Engineer: The target is small ribosomal subunit protein bS6 from Chloroflexota: MGNLNEYELMWIIGTSDEDGLSKKLNNNLKKQVEDAGGSIGVLEDYGRRTLAHIIEGQKEGNYFLSRFSLDSSKISQVENEIRRESKIIRHLLTKVDSSKPLLTPNKMDDVPERNKRGK

The starting nanobody is: QVQLVESGGGLVQAGGSLRLACIASGRSISNFIMAWFRQAPGKEREFVAAINGNRESWYYGESVKGRFTISRDNAKNTVYLQMNRLKPEDTAVYFCAAVGNSDVVSRNPGGYDFWGQGTQVTVSS

Where do they meet?

Analyst: The site spans the target's helical N26, N27 and K30, loop I40 to V42, and strand residues L43 to R48 and N62. Numbering is sequential along each chain. All structures and binding changes here are predictions, not measurements.

The binder's CDR3 runs along that strand, with D103, V105 and R107 making backbone hydrogen bonds to target L43 and D45. Binder D103 and R107 also form salt bridges with target K30 and E44, respectively.

Engineer: Should I expect V104->T/S106->N to leave binding intact, or change it?

Analyst: Change it, much for the worse, with no reliable pose predicted. Binder V104 rests against target L43, and S106 hydrogen-bonds to target D45. Added polarity or a longer hydrogen-bonding group could each be responsible.

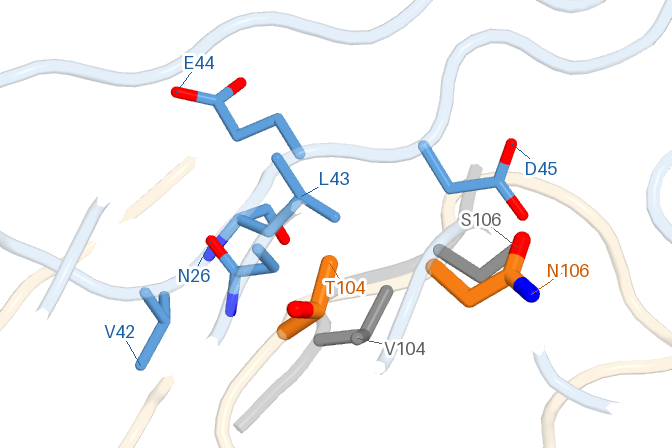
V104->T/S106->N overlaid on the earlier pose near target L43 and D45, with old side chains gray, new ones orange and target residues blue. These views use one predicted model apiece and draw its polar contacts as dashes; the discussion ignores those that don't recur across predictions.

Engineer: Would D103->E/S106->L be predicted to bind better or worse than the running best?

Analyst: Far worse, and the model cannot place it confidently. Glutamate keeps the charge facing target K30 but reaches farther, while leucine cannot hydrogen-bond to target D45.

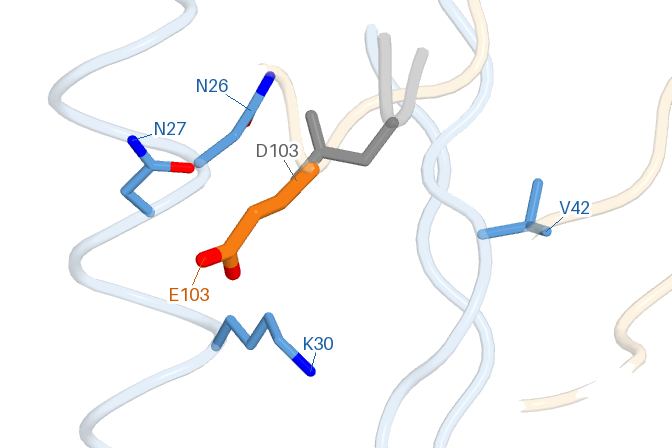
D103->E beside target N26, N27 and K30.

Engineer: Does D103->V/N108->Y improve predicted binding?

Analyst: No, it declines sharply, leaving no dependable pose. Valine cannot form the salt bridge to target K30, and tyrosine adds bulk where binder N108 only grazes target D45 to G47.

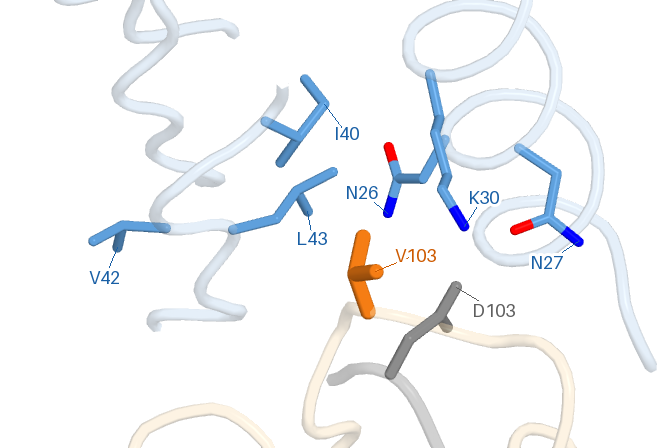
D103->V beside target K30 and L43.

Engineer: What is the expected outcome of Y59->R/V105->L?

Analyst: Probably much diminished binding, with the pose uncertain. Binder Y59 in CDR2 lies against target V42 and E44, and V105 also meets V42. Losing the ring or reshaping the strand residue may spoil that fit.

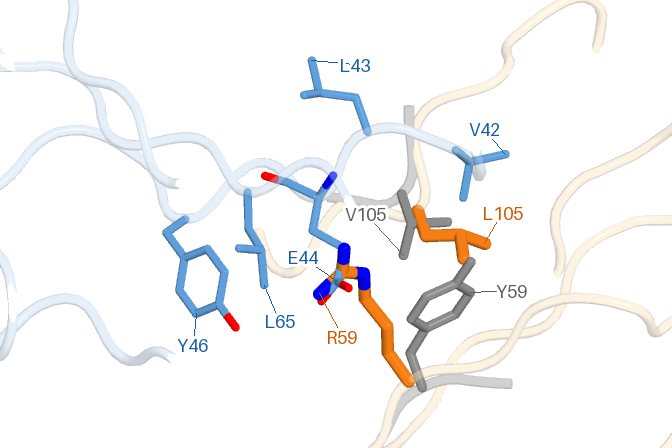
Y59->R/V105->L overlaid on the earlier pose near target V42 and E44.

Engineer: Should I expect R55->S/D103->L/V105->I to change binding?

Analyst: Yes, greatly for the worse, with no convincing pose predicted. Binder R55 only brushes target V42, V105 sits against it, and leucine gives up the charge pairing with target K30. This design cannot separate the three effects.

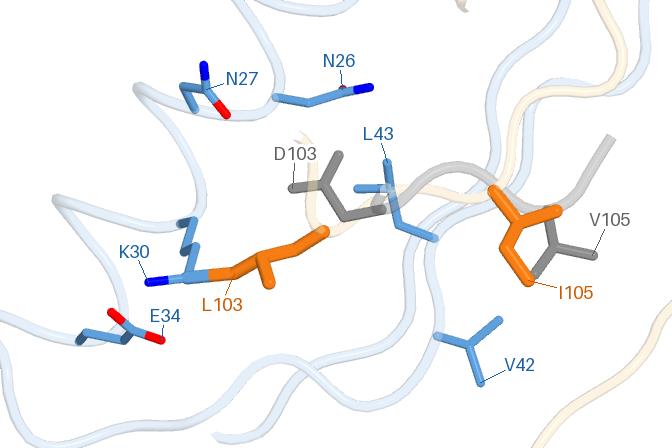
D103->L/V105->I near target K30, V42 and L43.

Engineer: Would I33->N/D103->F be predicted to bind better or worse?

Analyst: Better, so it becomes the running best. Binder F103 trades the salt bridge for contact with target N26, K30 and L43, keeping the backbone bond to L43. The ring plausibly covers leucine and the hydrocarbon stem of lysine. Position 33 in CDR1 makes no lasting contact either way, though its share is unknown.

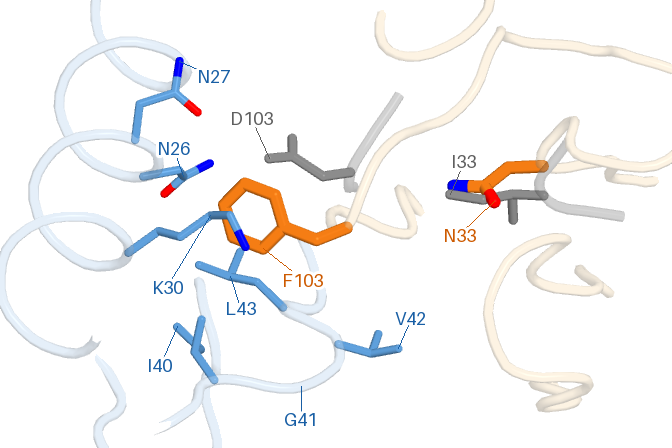
I33->N/D103->F, with target N26, K30 and L43.

Engineer: Does R55->Q/F103->A/R107->Y improve predicted binding over that?

Analyst: No, it falls steeply, and the pose becomes unreliable. Alanine removes the ring, and tyrosine cannot replace the salt bridge from binder R107 to target E44. Binder R55 has no stable contact to lose.

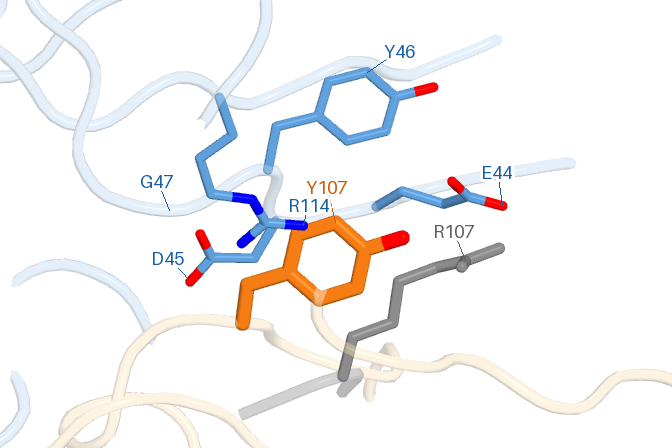
R107->Y beside target E44 and Y46.

Engineer: What is the expected outcome of V105->I alone?

Analyst: Probably improved binding, and it joins the running best. Like valine, isoleucine touches target V42 and keeps the backbone bonds to L43 and D45. I infer that its extra carbon fills space better while its beta branch still suits a strand. Its earlier appearance, alongside L103, concealed that benefit.

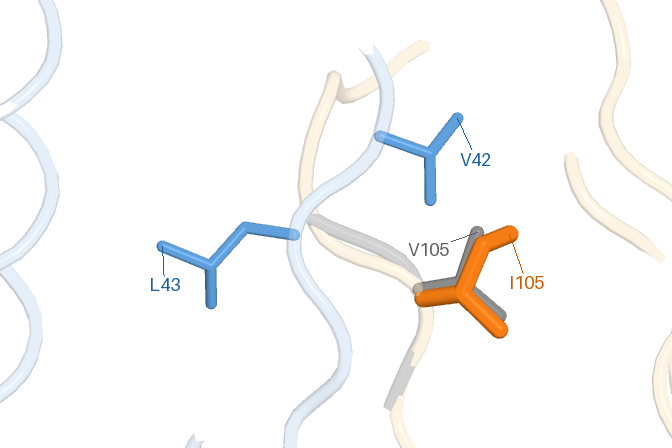
V105->I beside target V42 and L43.

Engineer: Should I expect N101->D/F103->L to leave binding intact?

Analyst: No, it is predicted to get much worse, with no settled pose. Binder N101 has no persistent target contact, so suspicion falls on losing the ring against target N26, K30 and L43.

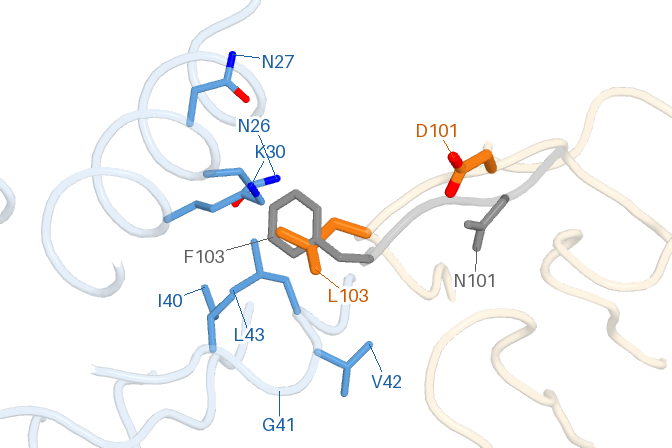
N101->D/F103->L, with target N26, K30 and L43.

Engineer: Would F103->Y/I105->T be predicted to bind better or worse?

Analyst: Far worse, without a trustworthy pose. Each substitution puts a hydroxyl into a largely nonpolar contact, at target L43 and V42 respectively. Either could be costly.

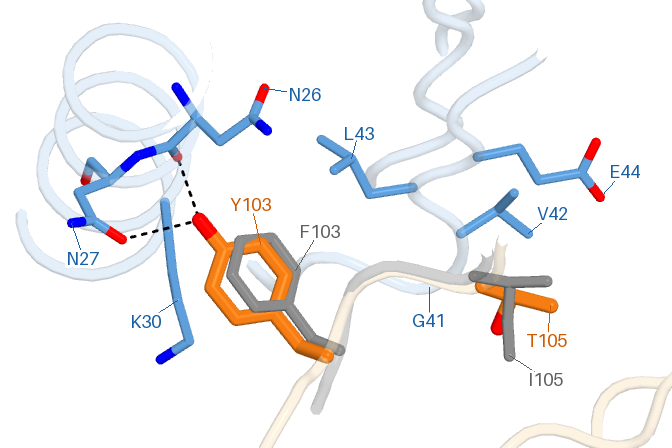
F103->Y/I105->T near target K30, V42 and L43.

Engineer: Does F103->V/I105->V improve predicted binding?

Analyst: No, it drops heavily, and the placement is uncertain. Both side chains shrink, presumably covering less of target K30, L43 and V42.

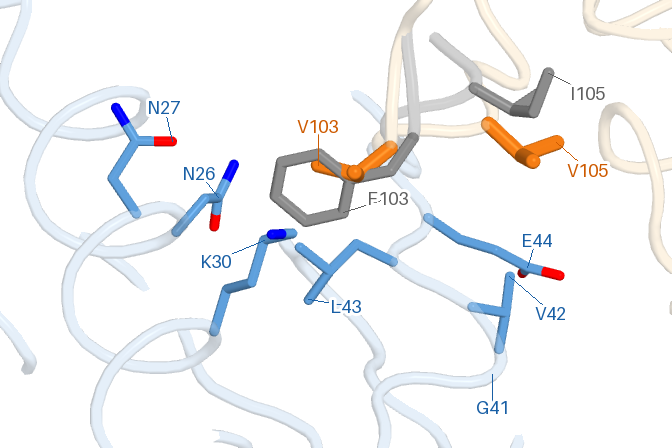
F103->V/I105->V near target K30, V42 and L43.

Engineer: What is the expected outcome of F103->D?

Analyst: Probably much diminished binding. The salt bridge to target K30 returns and the backbone bond to L43 stays, but the ring's contacts go. Binder S106 also loses target D45, while R107 and N108 gain hydrogen bonds to target Y46. This single reversal shows that the predictions prefer the ring to the charge pair.

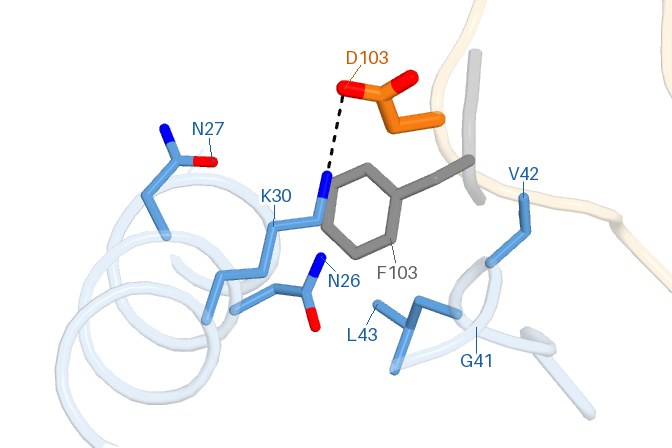
F103->D beside target N26, K30 and L43.

Engineer: Should I expect V104->T by itself to change binding?

Analyst: Yes, much for the worse, with no credible pose predicted. Threonine has nearly valine's shape but swaps a methyl for a hydroxyl, suggesting that the contact with target L43 needs to be nonpolar.

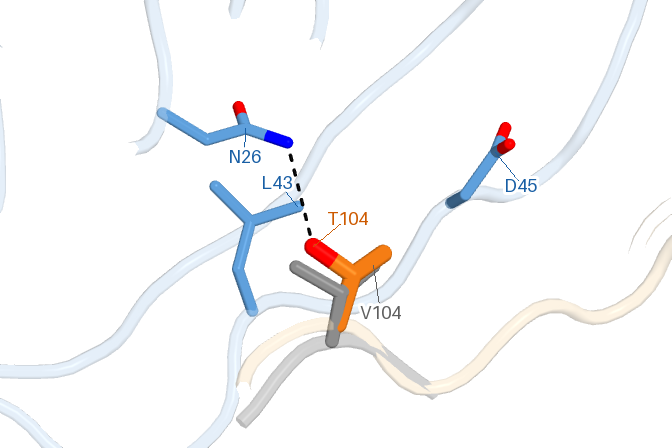
V104->T beside target N26, L43 and D45.

Engineer: Would F103->L alone be predicted to bind better or worse?

Analyst: Far worse, and it cannot be placed reliably. Hydrophobicity alone seems insufficient: spanning target N26, K30 and L43 may take a broad, flat ring. This substitution could also account for the decline with N101->D/F103->L.

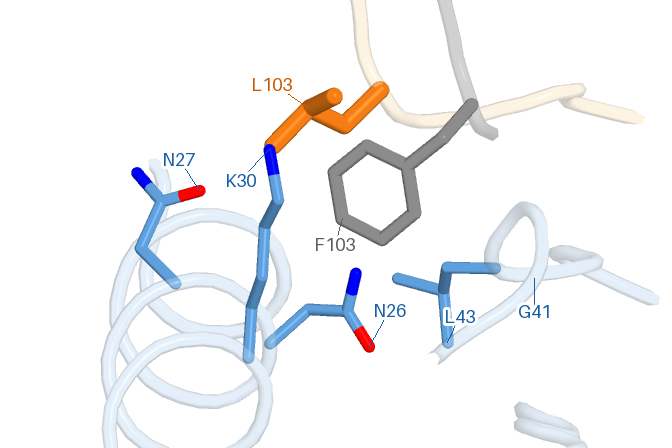
F103->L beside target N26, K30 and L43.

Engineer: Does W58->T/N101->D improve predicted binding?

Analyst: Yes, it improves, and both substitutions enter the running best. Neither binder position, 58 in CDR2 or 101 in CDR3, holds a steady contact before or after, so contacts do not explain the gain.

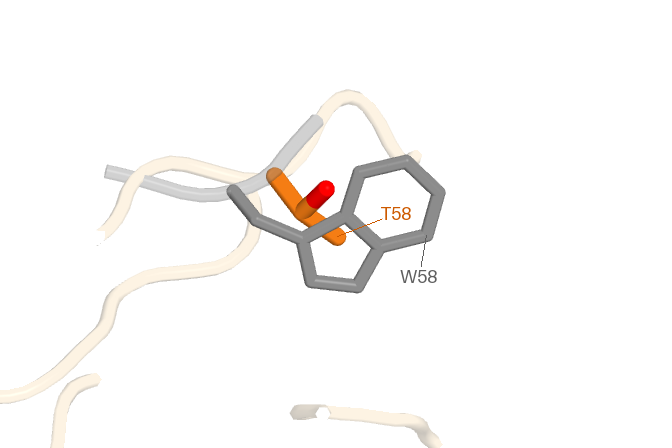
W58->T, with no target residue close enough to be drawn.

Engineer: What is the expected outcome of S57->W/R107->E?

Analyst: Probably much diminished binding, with no clear pose. Binder R107 pairs with target E44 and lies against Y46, so glutamate would likely bring repulsion. Tryptophan may also crowd target V42, which binder S57 only skims.

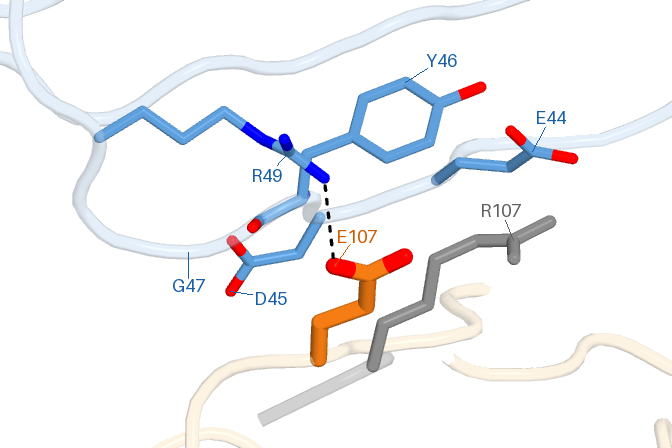
R107->E beside target E44, D45 and Y46.

Engineer: Should I expect N54->G/R55->S/S102->T to leave binding intact, or change it?

Analyst: Change it, for the better, in the prediction, so all three are kept. None of these binder positions has a consistent contact beforehand. Afterward S55 and T102 lightly touch target V42, while G54 stays clear. Such faint contacts explain little, and no one substitution can take the credit.

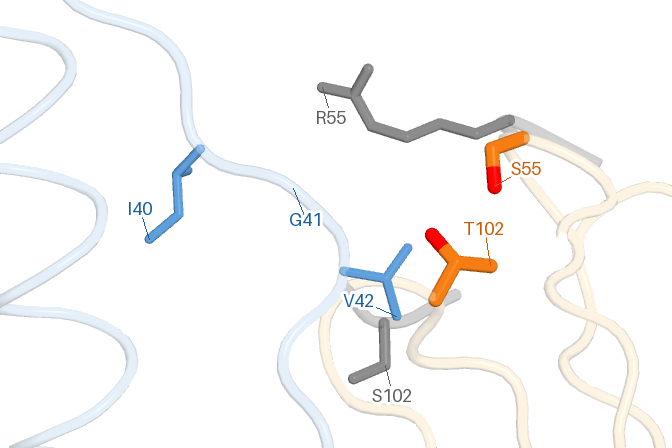
R55->S/S102->T near target I40, G41 and V42.

Engineer: Which design is best overall?

Analyst: That one, which carries I33->N/N54->G/R55->S/W58->T/N101->D/S102->T/D103->F/V105->I. It is predicted to bind far better than the start, with a confidently modelled interface. Its sequence is: QVQLVESGGGLVQAGGSLRLACIASGRSISNFNMAWFRQAPGKEREFVAAINGGSESTYYGESVKGRFTISRDNAKNTVYLQMNRLKPEDTAVYFCAAVGDTFVISRNPGGYDFWGQGTQVTVSS

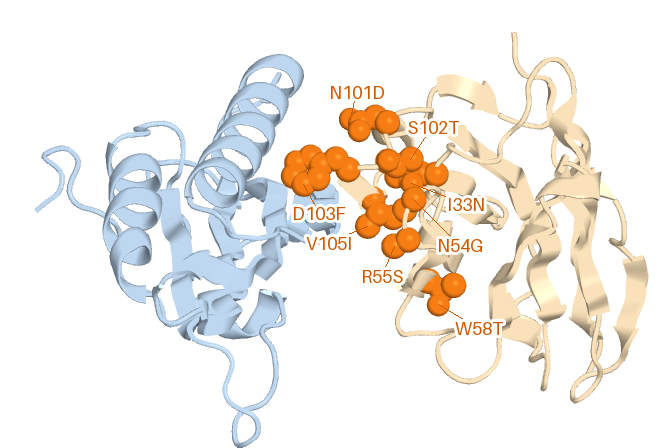
The whole final complex, with the target pale blue, the binder pale orange and side chains that differ from the start as orange spheres.

Engineer: What does this target want from a binder?

Analyst: The predictions favor a CDR3 whose backbone pairs with target L43 and D45 through binder positions 103, 105 and 107. Single substitutions support phenylalanine at 103, against target N26, K30, I40 and L43; nonpolar valine at 104, against L43; and isoleucine at 105, against V42 and E44.

The polar end of the best model has binder S106 hydrogen-bonded to target D45, R107 paired with E44, and N108 hydrogen-bonded to D45 and N62. From CDR2, N52 meets target V42 and Y59 meets E44. The case for these is weaker, since none is changed alone.

The predictions argue against leucine or aspartate in place of F103, and against a hydroxyl at 104. Small side chains at 103, added polarity at 105, bulk at 106 and loss of the positive charge at 107 also look unfavorable, though only in combination with other substitutions.